Designing a nanobody against the sulfur carrier protein ThiS

The target is ThiS from Clostridia, a small protein that carries sulfur for thiamine biosynthesis. The site lies along its last β-strand, the neighbouring surface and the glycine-rich tail that follows.

Target sequence: MEIILNGEKEVLSEEKTVLQLLAGLELNPEVVTININGNVVPKGEYAAIKLTNGDEVDVLMFMGGGY

Starting nanobody (VHH): QVQLQESGGGLVQAGGSLRLSCAASERISSLILMGWFRQGPGKEREFAAAIKISDGTAYYADSVKGRFTISRDNDKNTVYLQMNSLKPDDTAVYYCAASRGGIMDSGNTNSPDLYWGQGTQVTVSS

The two are predicted to dock like this:
Amino acid sequence: MEIILNGEKEVLSEEKTVLQLLAGLELNPEVVTININGNVVPKGEYAAIKLTNGDEVDVLMFMGGGY
Amino acid sequence: QVQLQESGGGLVQAGGSLRLSCAASERISSLILMGWFRQGPGKEREFAAAIKISDGTAYYADSVKGRFTISRDNDKNTVYLQMNSLKPDDTAVYYCAASRGGIMDSGNTNSPDLYWGQGTQVTVSS
Repeated sequence: MEIILNGEKEVLSEEKTVLQLLAGLELNPEVVTININGNVVPKGEYAAIKLTNGDEVDVLMFMGGGY
Repeated sequence: QVQLQESGGGLVQAGGSLRLSCAASERISSLILMGWFRQGPGKEREFAAAIKISDGTAYYADSVKGRFTISRDNDKNTVYLQMNSLKPDDTAVYYCAASRGGIMDSGNTNSPDLYWGQGTQVTVSS
């Protein structure tokens, strides 16, 4: 199946949840914000929301720190 | 290569309002995100607000939700931060930021997809 991930085509060998997608990208689900087809996904739903073919998925981060 | 220019900072009394502007040197439609970070006295730089350029979806830190509103004007290549109900704790240098890659991380200012302005001072007096 195929999704649009941050504006780029991404081929998935199998059906994945949002949480499984993040695990494969080695991203901490606590620090990302997920938007699917214009809708922000609440963090509590990551394990339950399955990606479908043609989904537009944005994986965004807003991290402070440093000085 | 994106250059960002903030304006609208200043001194305001608690409970007051300010509107910050950030003008980009390129069309903002080429960006995934624009937004604002802030750094208060003795504090680390922190995320305040961001907007997804393609559809206008806004994201806010918990500390500013309900008081700050981010918006964009693609025709003017400008993002605005309307700050209402200001508190002394909102005193900070506010930095405009832009990302082509969906990541806004103030700890990695050398990212090739992340751009920063010079900052504008906002001071909220009690």

Residues are numbered sequentially along each chain, without an antibody numbering scheme. Every structure and outcome here comes from computation, and none has been measured in an assay. Each variant is made from the best design so far, called the incumbent, and is compared with it. All changes are in the nanobody.

Variant 1. Can Leu33Pro out-bind the starting design? Prediction: No, it falls short. Leu33, in CDR1, rests against the target's Leu60 and Phe62, a hydrophobic patch on the last strand. With proline there, the model cannot place the nanobody reliably, so there are no new contacts to inspect. Proline has less reach than leucine and lacks a backbone NH, so it may both uncover the patch and disturb the nanobody's own structure. Leu33 stays.

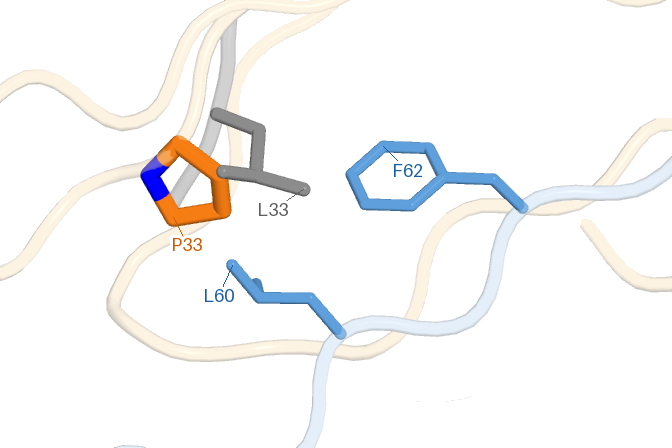
Leu33Pro beside the target's Leu60 and Phe62, with the old side chain in gray, the new one in orange and target residues in blue. Throughout, dashed lines are the polar contacts of just the one model drawn; a bond that most other predictions lack is treated as absent in the text.

Variant 2. Is Tyr59Leu tolerated without loss of affinity? Prediction: No, affinity is lost. Tyr59, in CDR2, lies against the target's Thr33, Leu60 and Phe62 and hydrogen bonds to its Asn35. The leucine variant yields no trustworthy complex. Leucine is hydrophobic, but it offers neither a broad flat ring nor a polar tip, which suggests that hydrophobicity alone is not enough here. The incumbent keeps Tyr59.

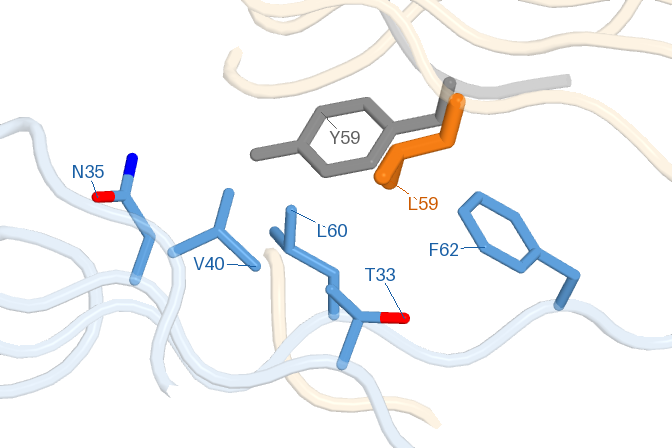
Tyr59Leu with the target's Thr33, Asn35, Val40, Leu60 and Phe62.

Variant 3. Would dropping Met104Val from the panel mean missing a better binder? Prediction: No, it can go, as binding declines. Met104, in CDR3, forms backbone hydrogen bonds with the target's Met61 and Met63, much as neighbouring strands of a sheet do, and it also contacts Phe62. With valine, the binding arrangement becomes uncertain. Valine could in principle make the same backbone bonds, so the likelier cause is that its short, branched side chain cannot lie against Phe62 as methionine does. Met104 is retained.

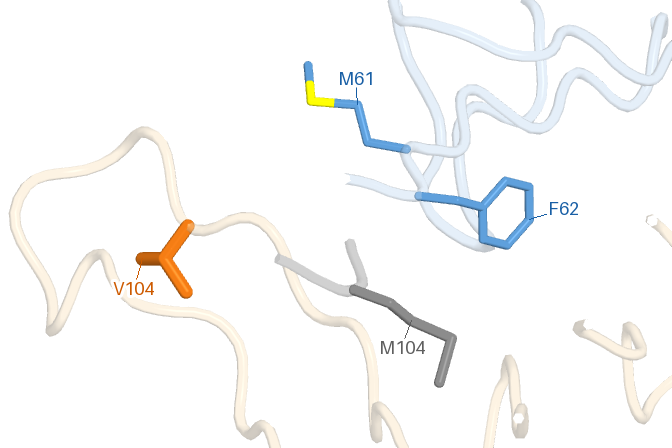
Met104Val laid onto the earlier design's pose, with the target's Met61 and Phe62.

Variant 4. Is Gly102Pro likely to harm binding? Prediction: No, it is likely beneficial. Gly102, in CDR3, contributes only a backbone hydrogen bond to the target's Met61. Proline preserves that bond, presumably through its carbonyl, and adds contacts with the target's Asn6 and Leu60. Elsewhere, the framework residue Phe37 loses touch with the target's Met63. The gain may come from filling space that glycine leaves empty, or from making the loop less floppy. The Gly102Pro variant becomes the incumbent.

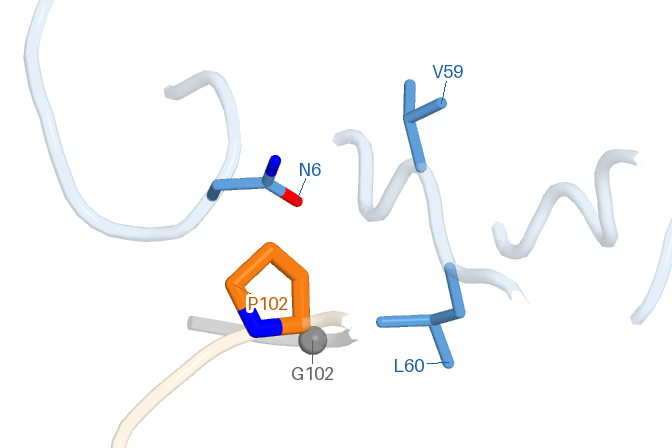
Gly102Pro with the target's Asn6, Val59 and Leu60.

Variant 5. Can Ala50Gly out-bind the incumbent? Prediction: No, it binds less well. The methyl group of Ala50, in CDR2, sits against the target's Phe62, whereas glycine only grazes that ring. Removing the methyl probably leaves a gap in the hydrophobic enclosure around Phe62, so even a very small side chain can matter. Ala50 stays.

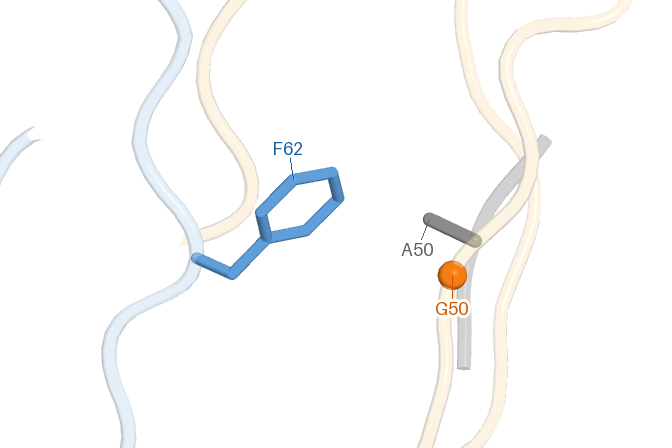
Ala50Gly with the target's Phe62.

Variant 6. Is Pro102Val tolerated without loss of affinity? Prediction: Yes, affinity is about unchanged. Like proline, valine at this CDR3 position contacts the target's Asn6 and Leu60 and keeps the backbone hydrogen bond to Met61. The tie suggests that the earlier gain does not depend on proline's ring, and that another compact nonpolar residue can serve. With no advantage to valine, the incumbent keeps Pro102.

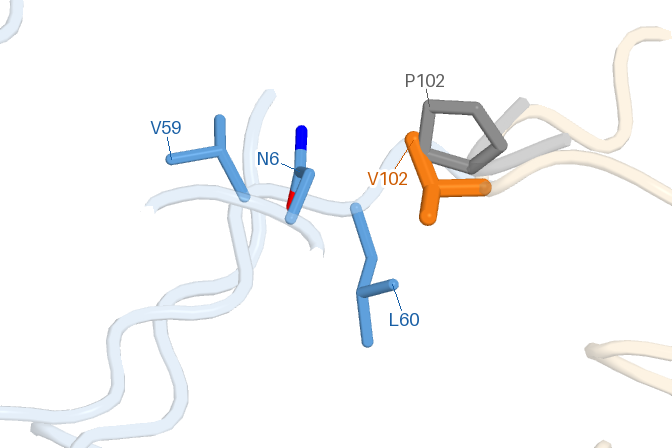
Pro102Val with the target's Asn6, Val59 and Leu60.

Variant 7. Would leaving out Thr57Tyr mean missing a better binder? Prediction: Yes, it binds better and is worth keeping. Thr57, in CDR2, only brushes the target's Asn35, Gly38 and Val40. The larger tyrosine settles against Gly38 and Val40. A glycine leaves the backbone exposed, and together with the nearby valine it plausibly makes a good resting place for a flat ring. The variant comes out ahead even though the nanobody's Asp55 now lies close to the similarly charged Asp58 of the target. Tyr57 joins Pro102 in the new incumbent.

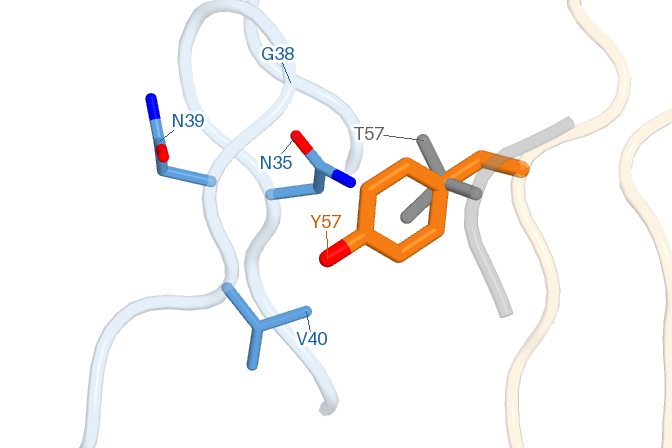
Thr57Tyr with the target's Asn35, Gly38, Asn39 and Val40.

Variant 8. Is Lys52Asn likely to harm binding? Prediction: Yes, it is likely harmful. Lys52, in CDR2, lies against the target's Asp58 and forms a salt bridge with it. Asparagine makes a hydrogen bond to Asp58 instead, and the nanobody's Pro102 also loses its contact with the target's Leu60. A short neutral amide appears to be a poor substitute for a long, positively charged side chain next to this carboxylate. Lys52 stays.

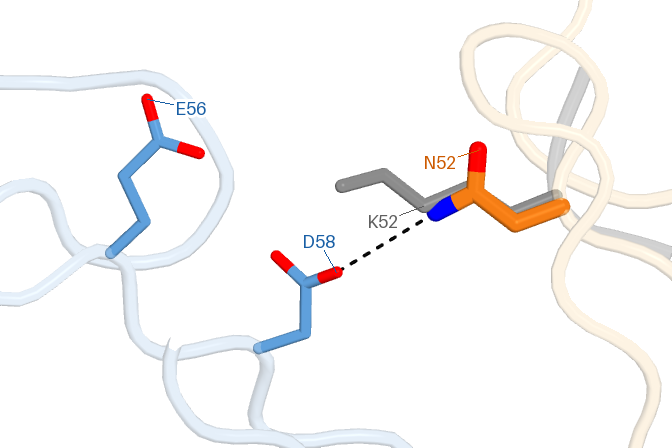
Lys52Asn with the target's Glu56 and Asp58.

Variant 9. Can Tyr57Phe out-bind the incumbent? Prediction: Yes, it can. Phenylalanine covers the target's Gly38 and Val40 just as tyrosine does, so the contacts do not account for the difference. One possibility is that the ring supplies the benefit over threonine, while tyrosine's hydroxyl gives up some contact with water without finding a partner. The incumbent now carries Phe57 and Pro102.

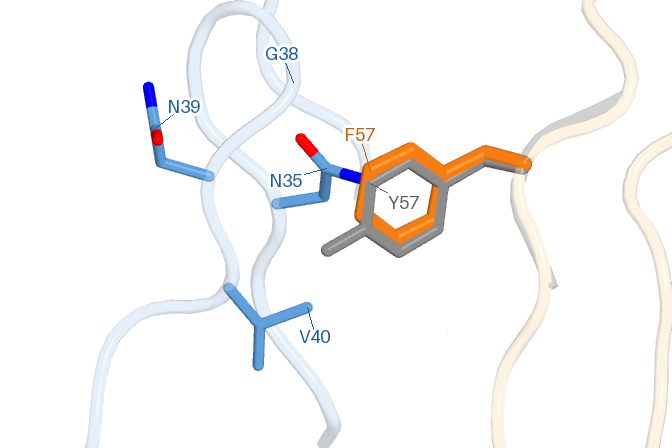
Tyr57Phe with the target's Asn35, Gly38, Asn39 and Val40.

Variant 10. Is Asp55Asn tolerated without loss of affinity? Prediction: No, a great deal of affinity is lost. Asp55, in CDR2, sits near the target's Asp58, an apparently unfavorable pairing of negative charges. Asparagine replaces that pairing with a hydrogen bond, and the nanobody's Phe57 gains a contact with the target's Asn35. Both look helpful, so the contacts leave the result unexplained. Asp55 might help shape its own loop or position Lys52, but that is conjecture. The incumbent keeps Asp55.

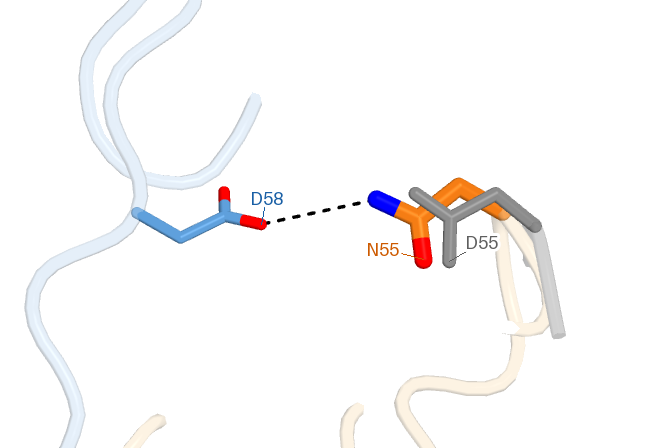
Asp55Asn with the target's Asp58.

Variant 11. Would skipping Lys52Asn, this time alongside Phe57, mean missing a better binder? Prediction: No, binding declines sharply. The salt bridge and side-chain contact with the target's Asp58 again give way to a hydrogen bond. This time the nanobody's other contacts hold, which points more directly to lysine's charge and reach as the source of the difference. Lys52 is again retained.

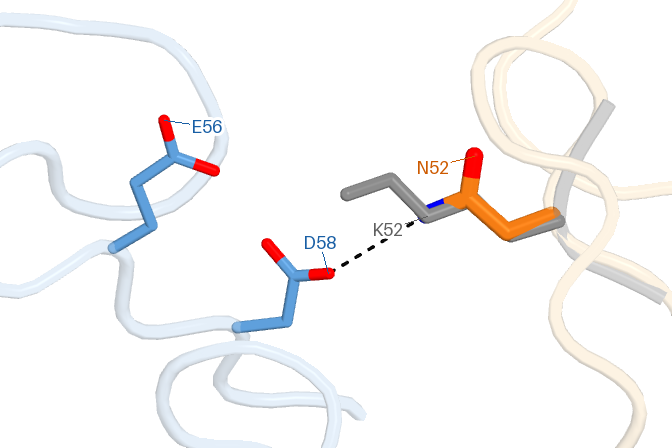
Lys52Asn in the Phe57 design, with the target's Glu56 and Asp58.

Variant 12. Is Tyr59Glu likely to harm binding? Prediction: Yes, severely. In the incumbent, Tyr59 touches the target's Thr33, Val40, Leu60 and Phe62 and hydrogen bonds to Asn35. With glutamate, the model finds no dependable way to dock the nanobody. The change removes the ring and would put a charge against a largely nonpolar surface, probably at a high cost in lost hydration. Tyr59 stays.

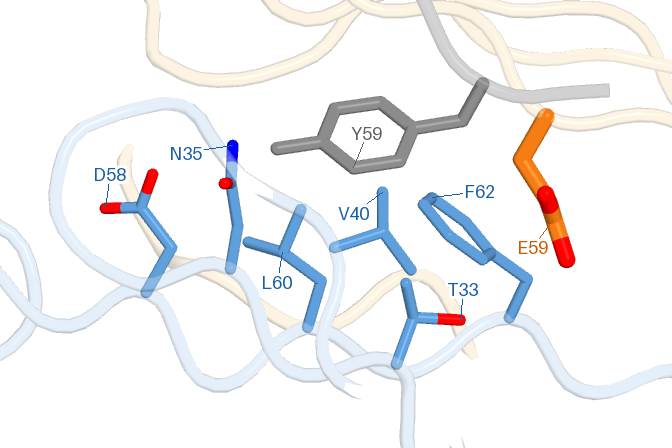
Tyr59Glu with the target's Thr33, Asn35, Val40, Asp58, Leu60 and Phe62.

Variant 13. Can Ser106Asn out-bind the incumbent? Prediction: No, it falls far short. Ser106, in CDR3, pairs its backbone with the target's Met63 and also hydrogen bonds to the backbone of Gly65 in the tail. Asparagine keeps the Met63 pairing but trades the Gly65 bond for a contact with Gly64, while the nanobody's Phe37 picks up contacts with the target's Met63 and Gly64. The added contacts do not compensate, which suggests that serine's small hydroxyl is well placed to hold the flexible tail. Ser106 is retained.

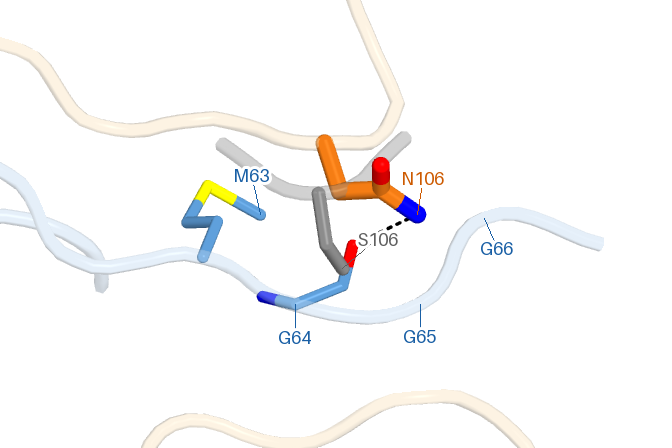
Ser106Asn with the target's Met63, Gly64, Gly65 and Gly66.

Variant 14. Is Met104Pro tolerated without loss of affinity? Prediction: No, affinity drops steeply. Methionine's backbone bonds to the target's Met61 and Met63 and its contact with Phe62 are all put in doubt, since the variant has no reliable modelled complex. Like valine, proline lacks methionine's reach. It also has no backbone NH to donate, which would be expected to interrupt the pairing with the target strand. Met104 stays.

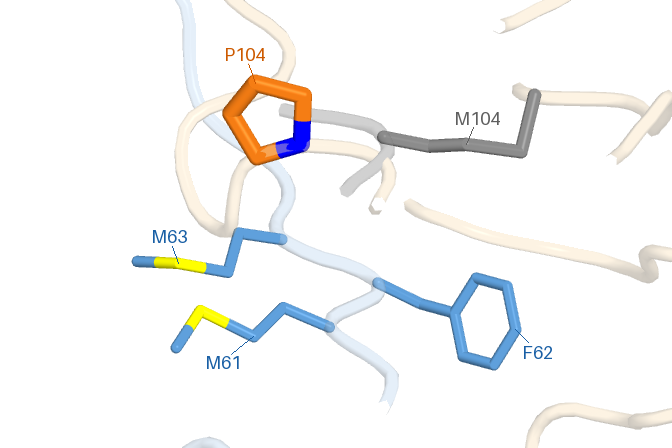
Met104Pro laid onto the earlier design's pose, with the target's Met61, Phe62 and Met63.

Variant 15. Would dropping Tyr59Trp mean missing a better binder? Prediction: No, it binds much less well. Tryptophan keeps the hydrogen bond to the target's Asn35, now rests against that residue too, and still touches Leu60 and Phe62. However, it loses tyrosine's contacts with Thr33 and Val40. Nearby, the nanobody's Phe57 gains a contact with Asn35, and its Asp55 is no longer close to the target's Asp58. The bulkier ring seems to shift the fit of CDR2, so an aromatic residue with a hydrogen bond donor is apparently not sufficient. The incumbent keeps Tyr59.

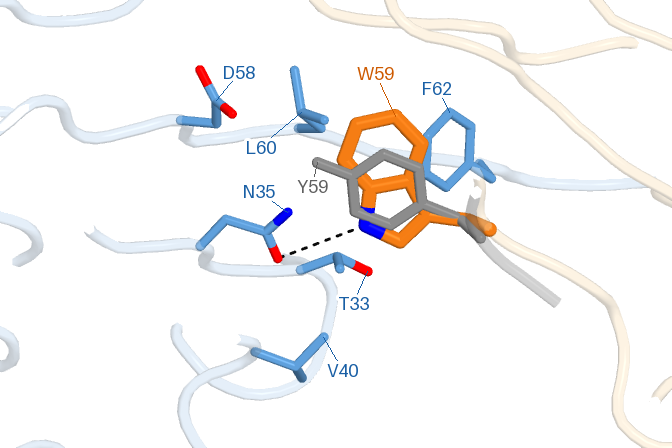
Tyr59Trp with the target's Thr33, Asn35, Val40, Asp58, Leu60 and Phe62.

Variant 16. Is Tyr59Arg likely to harm binding? Prediction: Yes, the expected loss is large. Arginine could in principle hydrogen bond to the target's Asn35, but the model gives no convincing complex. A flexible, charged side chain is probably a poor replacement for tyrosine's ring over Thr33, Val40, Leu60 and Phe62. Taken with leucine, glutamate and tryptophan, this points to a need for tyrosine's particular combination of size, flatness and polar tip. Tyr59 stays.

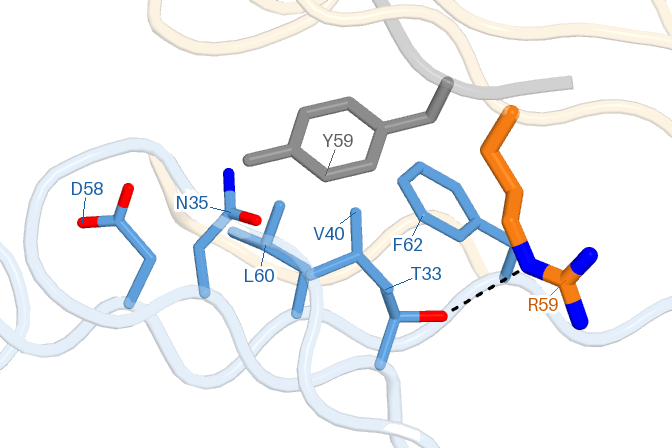
Tyr59Arg with the target's Thr33, Asn35, Val40, Asp58, Leu60 and Phe62.

The best design overall is variant 9, which differs from the start by Thr57Phe/Gly102Pro. It is predicted to bind far better than the starting nanobody, and its interface is modelled with confidence.

Final sequence: QVQLQESGGGLVQAGGSLRLSCAASERISSLILMGWFRQGPGKEREFAAAIKISDGFAYYADSVKGRFTISRDNDKNTVYLQMNSLKPDDTAVYYCAASRGPIMDSGNTNSPDLYWGQGTQVTVSS

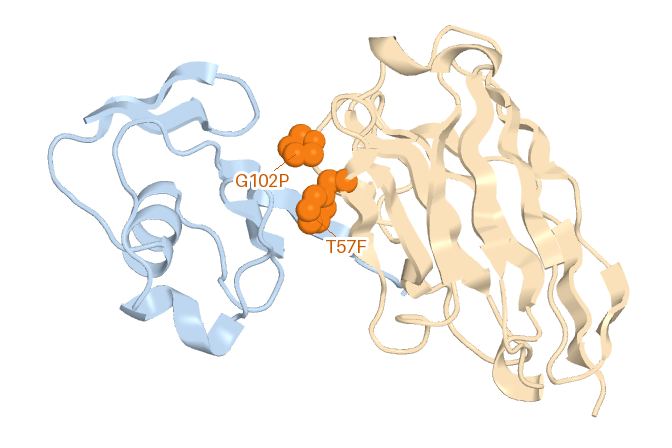
The whole final complex, with the target in pale blue, the nanobody in pale orange and the side chains that differ from the start as orange spheres.

What does ThiS want from a binder? The predictions favor a CDR3 that runs along the target's last strand, with nanobody residues 102, 104 and 106 bonding to the backbone of Met61 and Met63. Position 102 does better with proline or valine than with glycine, although the contacts with the target's Asn6 and Leu60 do not persist in the final model. Position 104 favors the long, flexible methionine, and position 106 the small hydroxyl of serine. The nanobody's Glu44, Arg45 and Gly107 also hold the target's tail at Gly65, but they remain untested.

The target's Phe62 is the hydrophobic centre of the modelled interface, surrounded by the nanobody's Leu33, Phe47, Ala50, Tyr59 and Met104. In CDR2, the predictions favor tyrosine at 59 to span this patch and reach the target's Asn35, an aromatic ring at 57 over Gly38 and Val40, with phenylalanine ahead of tyrosine, and lysine at 52 opposite Asp58.

The predictions argue against proline at 33 or 104, smaller side chains around the target's Phe62, a charged or bulkier residue at 59, and asparagine at 52 or 106. They also favor keeping Asp55 over asparagine, a reminder that removing an apparent charge conflict does not necessarily improve a design.